# Binder mutations at the surface of UPF0316 protein GX510_06950

The target was UPF0316 protein GX510_06950, from Bacillota.

Target sequence: MTFVLEYFLIFLARVVDVSLSTFRMLLVVKGRKYPAACIGFVEASIYIAALTRVLRNMDDPLKIVAYGLGFATGTILGSLLEEKVALGLATVEVVPQDGRETELETRLREAGFGVTVLAGRGLRGQRPVLMLSCDRKSIPAVDEIIRDVAPDSFVTILETRGIRGGVIPYRKAK

Starting minibinder sequence: SELEWKFHAYLGAHLLLMDAQNARLEEGPGSPEARERIRIFEDFIREAAKGADSLADYVILAEYFLNLAELQQ

Predicted structure:
């Protein structure tokens, strides 16, 4: 009876531990070092609990299975978390065709996107550039608005690792 | 004791893994800081592997070596 509970607790602890590891890394990528440290503390504490249980009886194959399955399950859940949180911030730059700048700006703002208008220059003279930052999962919605209002626009989508209070020069880690 | 040694080894390995992962994400995979912390982690788990004598040890270490491989990409 108590052995079944112990195996389940090892499994659950590993699932949580590995999932928190992914969440910690997500926060580090976003530059949120204090929340990441808090998650790391919880992650390490849970790992200690699981490790202690496994090391008390190293010959028990069911504990080992629970440990490994917890790792595998937590890895899957962590990967799903990463996909859903949309770690990749995107910067969308749109150069609209003549006469559509104001309408596109209005439509994007009505959809909830923060739009900045930049003065730009191209082959045909001055051209405004609409710049906005959004979650990567919002890109289809942004694209649909652009195609509806100004389908001939030049659109550039850039990956952004993080933003703080304005233009922050962040670089993709390699 | 052997149990105490293994506990400290694997807890230490976990903390070093977290440190290497965070450094790689903060500084970039090619930075000297990140590479040094990855090297420290690698050296530590290779030393811990010398004491492996049970199925539990091999499973625990396999996880660490998988994480090492991911860090070195």
């Amino acid at each position: 009876m108590t052995f079944v509970l112990e195996y389940f607790l090892i499994f659950l602890a590993r699932v949580v531990d590995v999932s928190l590891s992914t969440f910690r890394m997500l926060l580090v990528v976003k530059g949120r070092k204090y929340p990441a440290a808090c998650i790391g503390f919880v992650e390490a504490s849970i790992y200690i609990a699981a490790l202690t249980r496994v090391l008390r009886n190293m010959d028990d194959p069911l504990k080992i299975v629970a440990y490994g399955l917890g790792f595998a399950t937590g890895t899957i859940l962590g990967s799903l978390l990463e996909e859903k949180v949309a770690l990749g911030l995107a910067t969308v730059e749109v150069v609209p065709q003549d006469g559509r700048e104001t309408e596109l700006e209005t439509r994007l703002r009505e959809a909830g996107f923060g739009v900045t208008v930049l003065a730009g220059r191209g082959l045909r003279g001055q051209r405004p550039v609409l710049m906005l930052s959004c979650d990567r999962k919002s890109i289809p919605a942004v694209d649909e608005i652009i195609r509806d209002v100004a389908p001939d626009s030049f659109v550039t989508i850039l990956e952004t690792r993080g933003i703080r209070g304005g233009v922050i020069p962040y670089r993709k880690a390699k | 004791s052997e149990l105490e040694w293994k506990f400290h080894a694997y807890l230490g390995a976990h903390l070093l893994l977290m440190d290497a992962q965070n450094a790689r994400l903060e500084e970039g995979p090619g930075s000297p800081e990140a590479r040094e912390r990855i090297r420290i982690f690698e050296d530590f788990i290779r030393e811990a592997a010398k004491g492996a004598d049970s199925l539990a040890d091999y499973v625990i270490l396999a996880e660490y070596f998988l994480n090492l491989a991911e860090l070195q990409q």

All structures and binding effects were computed predictions, not measurements.

## Design 1: E63→Y

In the predictions, E63→Y seemed strongly unfavorable to binding when placed in the starting sequence. E63, on the binder's third helix, had formed a salt bridge with target R14 and rested against target F71. Tyrosine still reached F71 but had no negative charge to offer the arginine, which probably explained the loss. The start remained the parent sequence, the best so far and the basis for the next design.

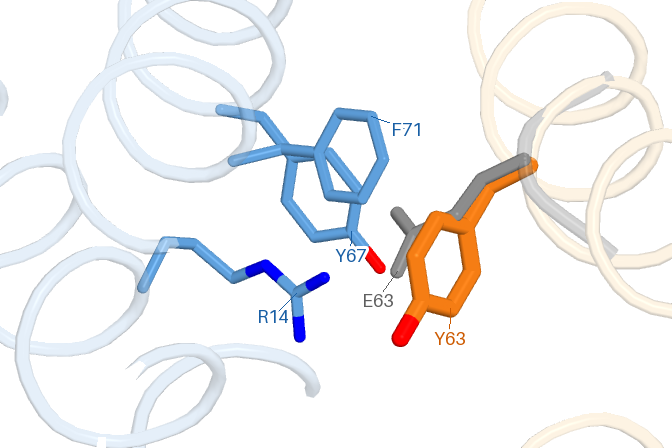
Binder E63→Y, with the old side chain in gray, the new one in orange, and target R14, Y67 and F71 in blue. Throughout, dashed lines are the polar contacts of just the one model drawn; the description keeps to bonds found in a majority of the models.

## Design 2: H14→V + Q21→Y

The H14→V + Q21→Y change was predicted to hurt binding severely and was discarded. On the binder's first helix, H14 had hydrogen-bonded to target E43 and leaned on Y47, while binder Q21 had hydrogen-bonded to target R24 and touched M25. The variant could not be placed reliably on the target, so its contacts were unknown. Disrupted polar pairing was a plausible cause, but neither mutation could be blamed individually.

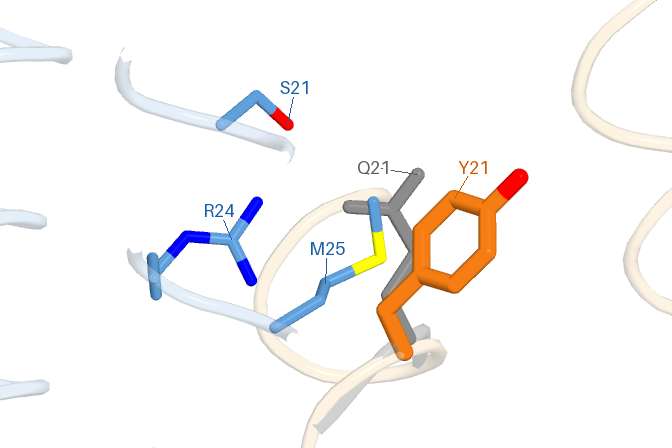
Binder Q21→Y beside target S21, R24 and M25, with the variant overlaid on the parent sequence's pose.

## Design 3: L11→A

The L11→A variant was a keeper, predicted to bind the target better. Leucine on the binder's first helix had lain against target I48, whereas alanine only grazed target L51. The contacts alone did not explain the gain, although a smaller side chain may have let the helix settle more comfortably. This design became the parent sequence.

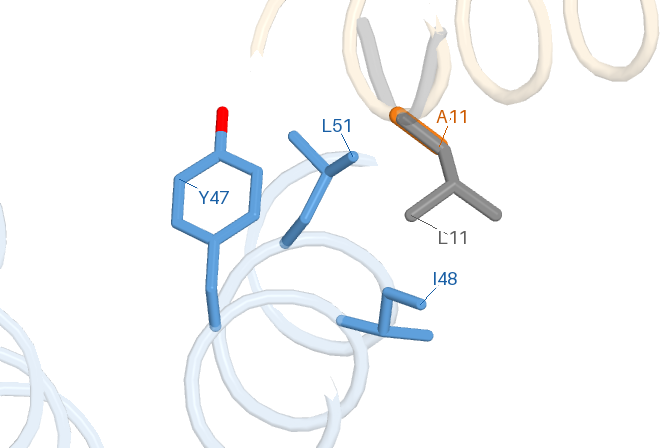
Binder L11→A with target Y47, I48 and L51.

## Design 4: Y64→S + L66→V

Predicted binding with Y64→S + L66→V worsened, and the parent sequence stood. On the binder's third helix, Y64 had hydrogen-bonded to target Y47, and L66 had brushed target F71. Neither replacement kept a stable contact, and binder H14 lost its hydrogen bond to target E43. Shrinking both side chains may have loosened the fit, though their effects could not be separated.

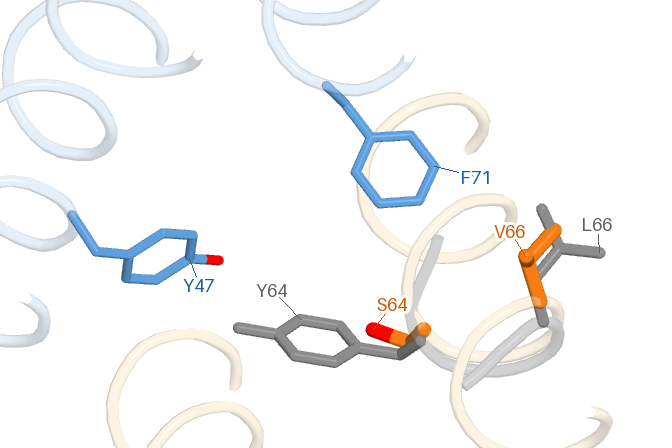
Binder Y64→S + L66→V with target Y47 and F71.

## Design 5: L3→F + Y64→F

Per the model, L3→F + Y64→F probably boosted affinity for the target. Near the start of the binder's first helix, F3 kept leucine's contact with target L55 and also reached T52. Binder F64, lacking a hydroxyl, gave up the hydrogen bond and only skimmed target Y47. Meanwhile, binder K6 gained contact with target L55, and binder F7 lost target L51 and L55.

The broad ring at position 3 may have covered this largely nonpolar patch better, but neither mutation was tested alone. Both joined A11 in the parent sequence.

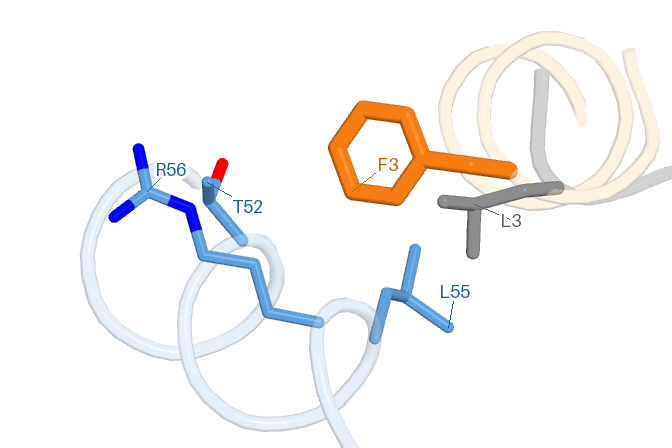
Binder L3→F with target T52, L55 and R56.

## Design 6: F64→R

The computed verdict on F64→R was essentially unchanged binding, so F64 stayed. A light touch on target Y47 gave way to a positive charge near target R14, and binder F3 lost contact with target T52. Like charges repel, but the flexible arginine may have had enough room here to limit the cost.

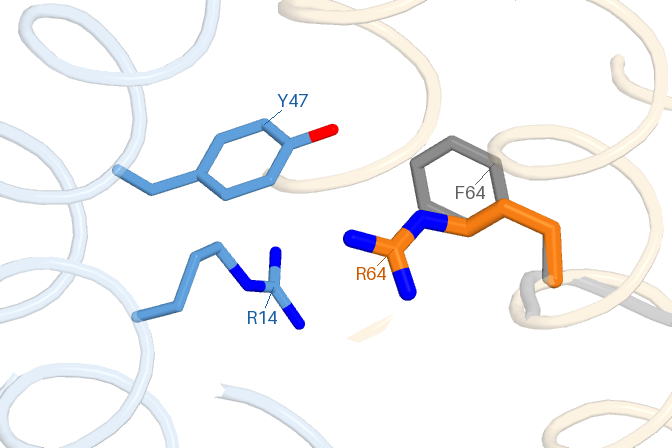
Binder F64→R with target R14 and Y47.

## Design 7: L55→A

Placed in the parent sequence, L55→A seemed inconsequential for predicted binding and was not kept. The binder's L55, on its third helix, had nestled against target I64, which alanine scarcely reached. Binder A56 and V59 also covered that isoleucine, perhaps making the leucine dispensable.

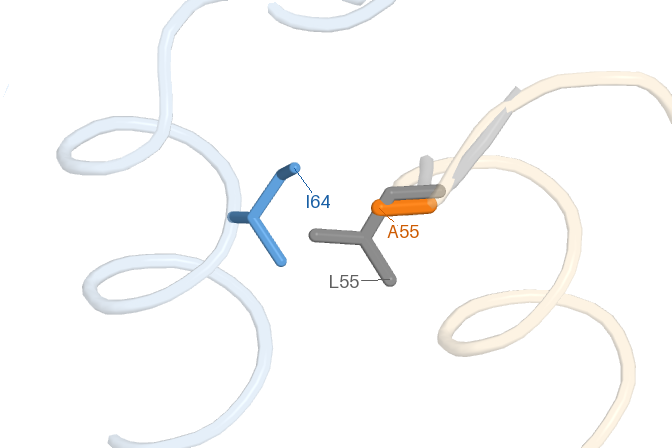
Binder L55→A with target I64.

## Design 8: Y10→P + S54→Y

The Y10→P + S54→Y change hurt modelled binding badly and was dropped. Binder Y10 had covered target L51 and L55, while proline retained only L51. In a binder loop, Y54 made fuller contact with target M58 than serine had. Binder F7 regained target L51 and L55, and binder F3 lost target T52.

Proline lacks the backbone NH that helical hydrogen bonding requires, so distortion of the first helix was a likely cause, although Y54 could also have contributed.

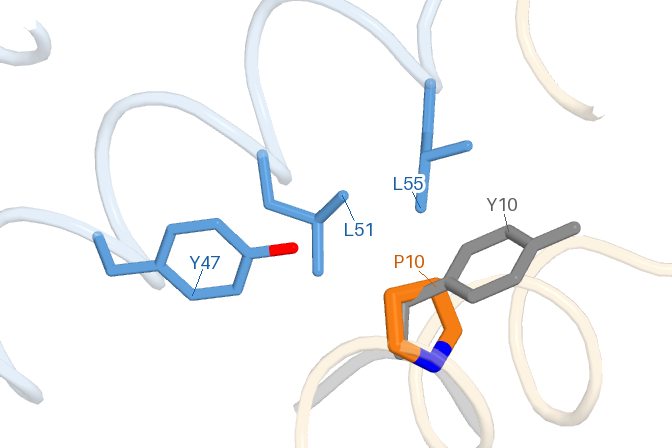
Binder Y10→P with target Y47, L51 and L55.

## Design 9: E26→D

The E26→D variant brought no real predicted gain or loss, leaving the parent sequence in place. Aspartate kept the charge on the binder's first helix but, being shorter, only grazed target V28, where glutamate had rested. Binder F3 again lost target T52. Neither contact appeared critical.

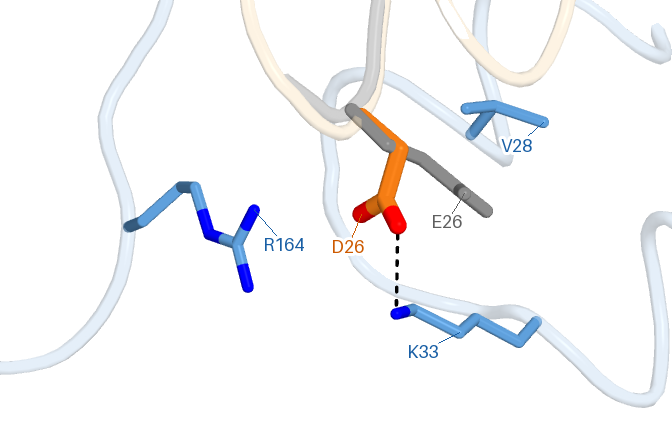
Binder E26→D with target V28, K33 and R164.

## Design 10: L15→F + N22→T

Binding with L15→F + N22→T was predicted to hold steady. On the binder's first helix, F15 settled against target A44 and I48, whereas leucine had only brushed A44. Binder T22 exchanged asparagine's hydrogen bond to target R24 for contact with target V28. The effects may have cancelled, or both may have been small. Neither mutation was carried forward.

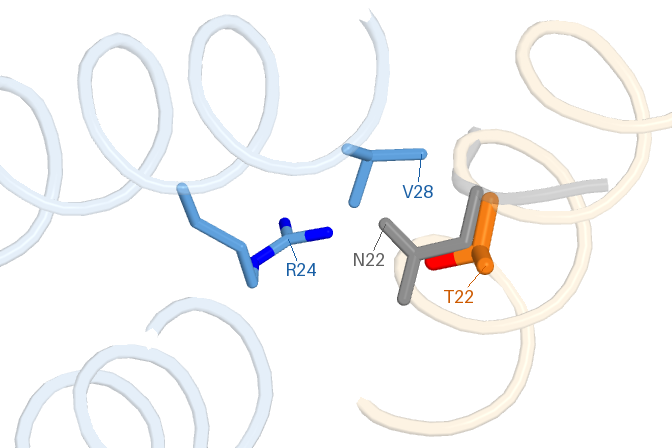
Binder N22→T with target R24 and V28.

## Design 11: L25→A + E27→R

Per the model, L25→A + E27→R probably did not alter affinity, and the pair was set aside. Late in the binder's first helix, L25 had spanned target M25, V28 and V29, but alanine kept only V28. Binder position 27 had no lasting target contact before or after.

Binder Q21 gained a hydrogen bond to target S21, while binder H14 lost its bond to target E43 and binder E26 left target V28. The new bond may have offset some of these losses.

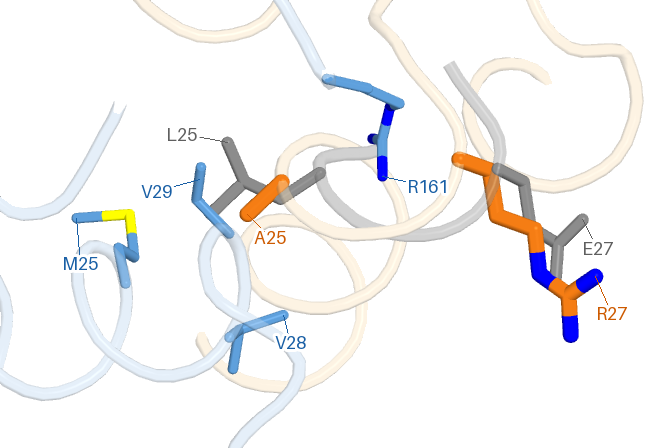
Binder L25→A + E27→R with target M25, V28, V29 and R161.

## Design 12: L15→M

The verdict on L15→M was little change in predicted binding, so leucine stayed. Methionine on the binder's first helix turned a glancing contact with target A44 into a fuller one, while binder F3 lost target T52. As in design 10, extra packing from position 15 brought no evident benefit.

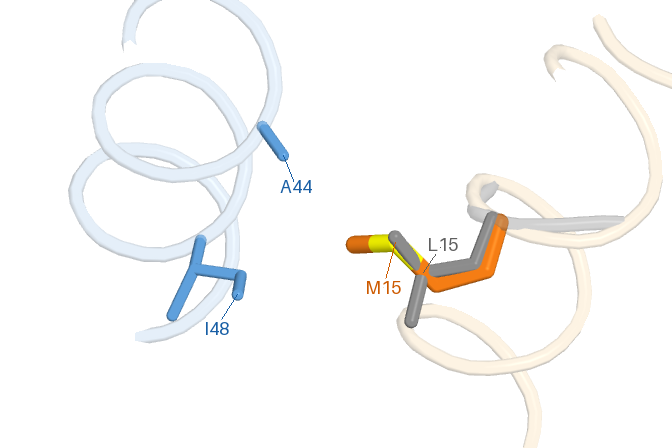
Binder L15→M with target A44 and I48.

## Design 13: N22→T + Y58→H

N22→T + Y58→H appeared to make little difference to computed binding, and the parent sequence was retained. Binder T22 lost the hydrogen bond to target R24 and only skimmed R24 and V28. Position 58, on the binder's third helix, did not consistently engage the target with either residue. Together with design 10, this suggested that the bond from N22 was expendable.

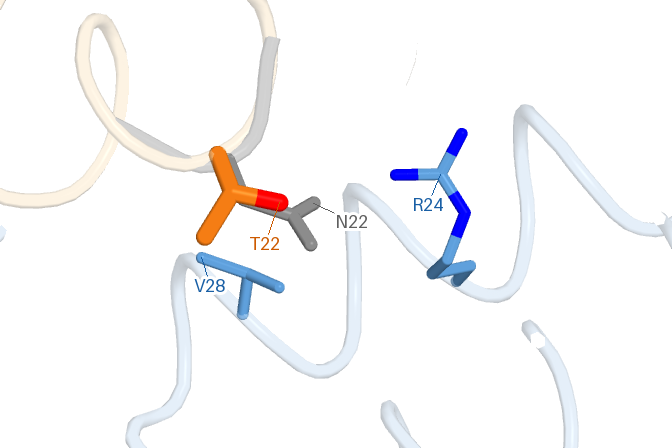
Binder N22→T with target R24 and V28.

## Design 14: A56→V + E63→W

The A56→V + E63→W change was expected to hurt binding greatly and was rejected. On the binder's third helix, V56 preserved alanine's contacts with target M58 and I64. Binder W63 still lay against target F71 but forfeited the salt bridge to target R14, and binder H14 lost its bond to target E43. Design 1 pointed to the missing glutamate as the likelier cause, without clearing the valine.

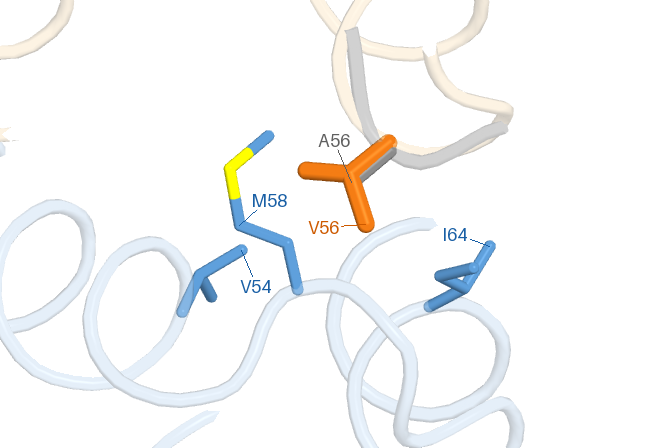
Binder A56→V with target V54, M58 and I64.

## Design 15: E26→H + E63→R

The E26→H + E63→R variant was one to drop, with far worse predicted binding. Binder H26 only grazed target V28, much as the tolerated aspartate had. Binder R63 kept contact with target F71 but set a positive charge beside target R14, replacing attraction with repulsion. The bond from binder H14 to target E43 also disappeared. The charge reversal probably dominated, though it was not tested alone.

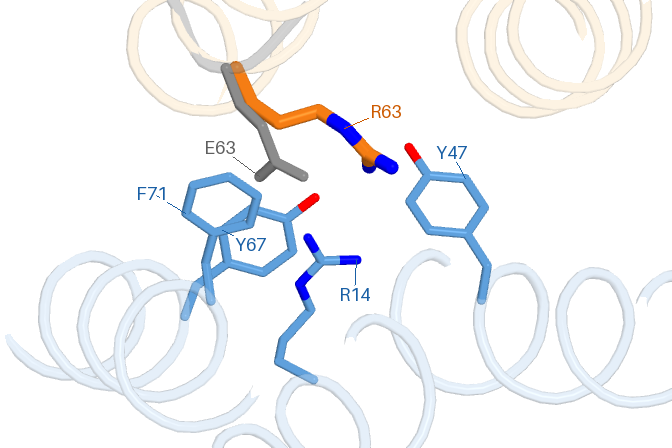
Binder E63→R with target R14, Y47, Y67 and F71.

## Design 16: F7→T

Modelled binding with F7→T held, and the parent sequence was unchanged. The ring on the binder's first helix had rested on target I48, whereas threonine lightly touched target L51, T52 and L55. Binder A11 took up contact with target I48, possibly compensating for the ring.

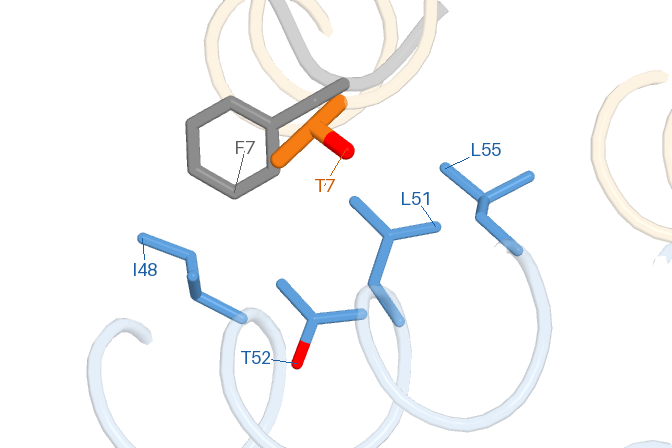
Binder F7→T with target I48, L51, T52 and L55.

## Design 17: M18→R

According to the model, M18→R probably lowered affinity, so methionine stayed. Midway along the binder's first helix, M18 had fitted against target R24, G40 and E43. Arginine kept those contacts and hydrogen-bonded to the G40 backbone, but brought its charge close to target R24. Binder H14 now touched target E43 without hydrogen-bonding to it. Repulsion and the disturbed pairing plausibly outweighed the new bond.

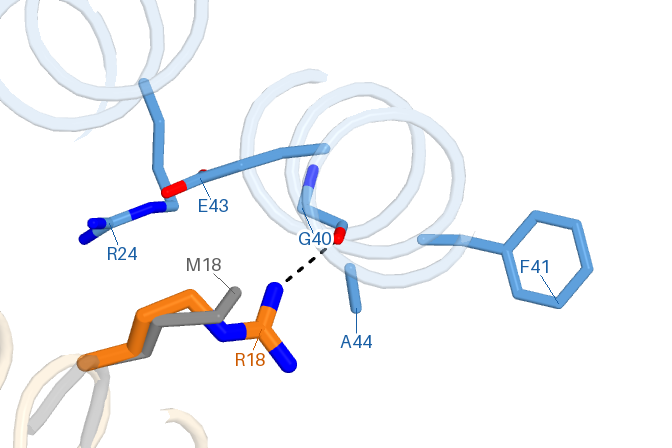
Binder M18→R with target R24, G40, F41, E43 and A44.

## Design 18: F7→I + D57→W

The predicted verdict on F7→I + D57→W was sharply reduced binding, and neither was kept. Binder I7 met target L51, T52 and L55, leaving target I48 to binder A11. Position 57, on the binder's third helix, only brushed target M58 before and after, while binder K6 lost target L55 and M58.

Since position 7 had tolerated threonine, suspicion fell on W57, as aspartate often stabilizes the beginning of a helix. The contacts, however, did not settle which mutation was responsible.

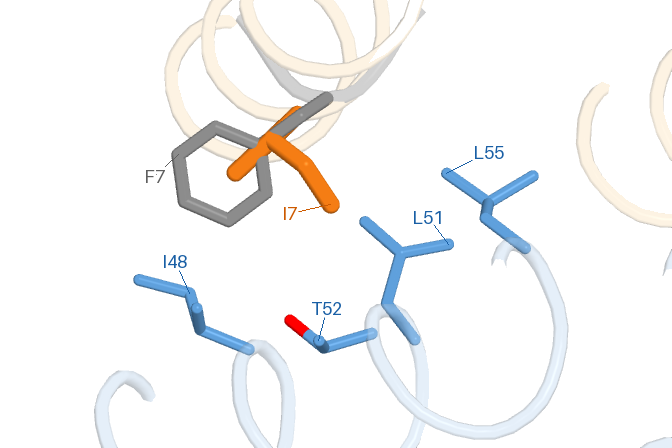
Binder F7→I with target I48, L51, T52 and L55.

## The final design and the target's preferences

Design 5 was the best overall. It carried L3→F + L11→A + Y64→F, had a confidently modelled interface, and was predicted to bind far better than the start.

Final sequence: SEFEWKFHAYAGAHLLLMDAQNARLEEGPGSPEARERIRIFEDFIREAAKGADSLADYVILAEFFLNLAELQQ

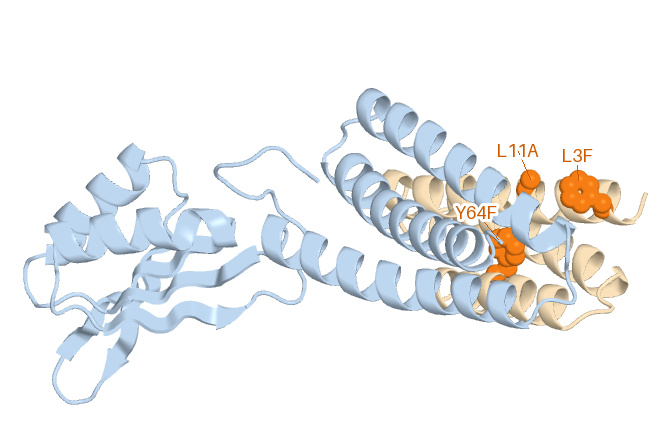
The final complex, with the target in pale blue, the binder in pale orange, and side chains that differ from the start as orange spheres.

The predictions most consistently favored glutamate at binder position 63, opposite target R14: every design replacing it fared far worse. They also preferred uncharged methionine to arginine at position 18, beside target R24. Binder H14 and Q21, hydrogen-bonding to target E43 and R24, looked worth preserving, although they were only replaced together and design 11 tolerated losing the H14 bond.

Around these residues, the favored interface was largely nonpolar. Binder F3, K6, F7 and Y10 covered the target stretch from I48 to M58, while binder A56, V59 and I60 lay along target M58, I64 and Y67. Small alanine was preferred to leucine at position 11, and phenylalanines at 3 and 64 were favored as a pair. Binder positions 7, 15, 22, 25, 26 and 55 each accepted some change without benefit.

The predictions argued against aromatic residues at 63 and positive charge at 18 or 63. Less certainly, because each came from a paired change, they also disfavored proline at 10, tryptophan at 57, and shrinking 64 and 66 together.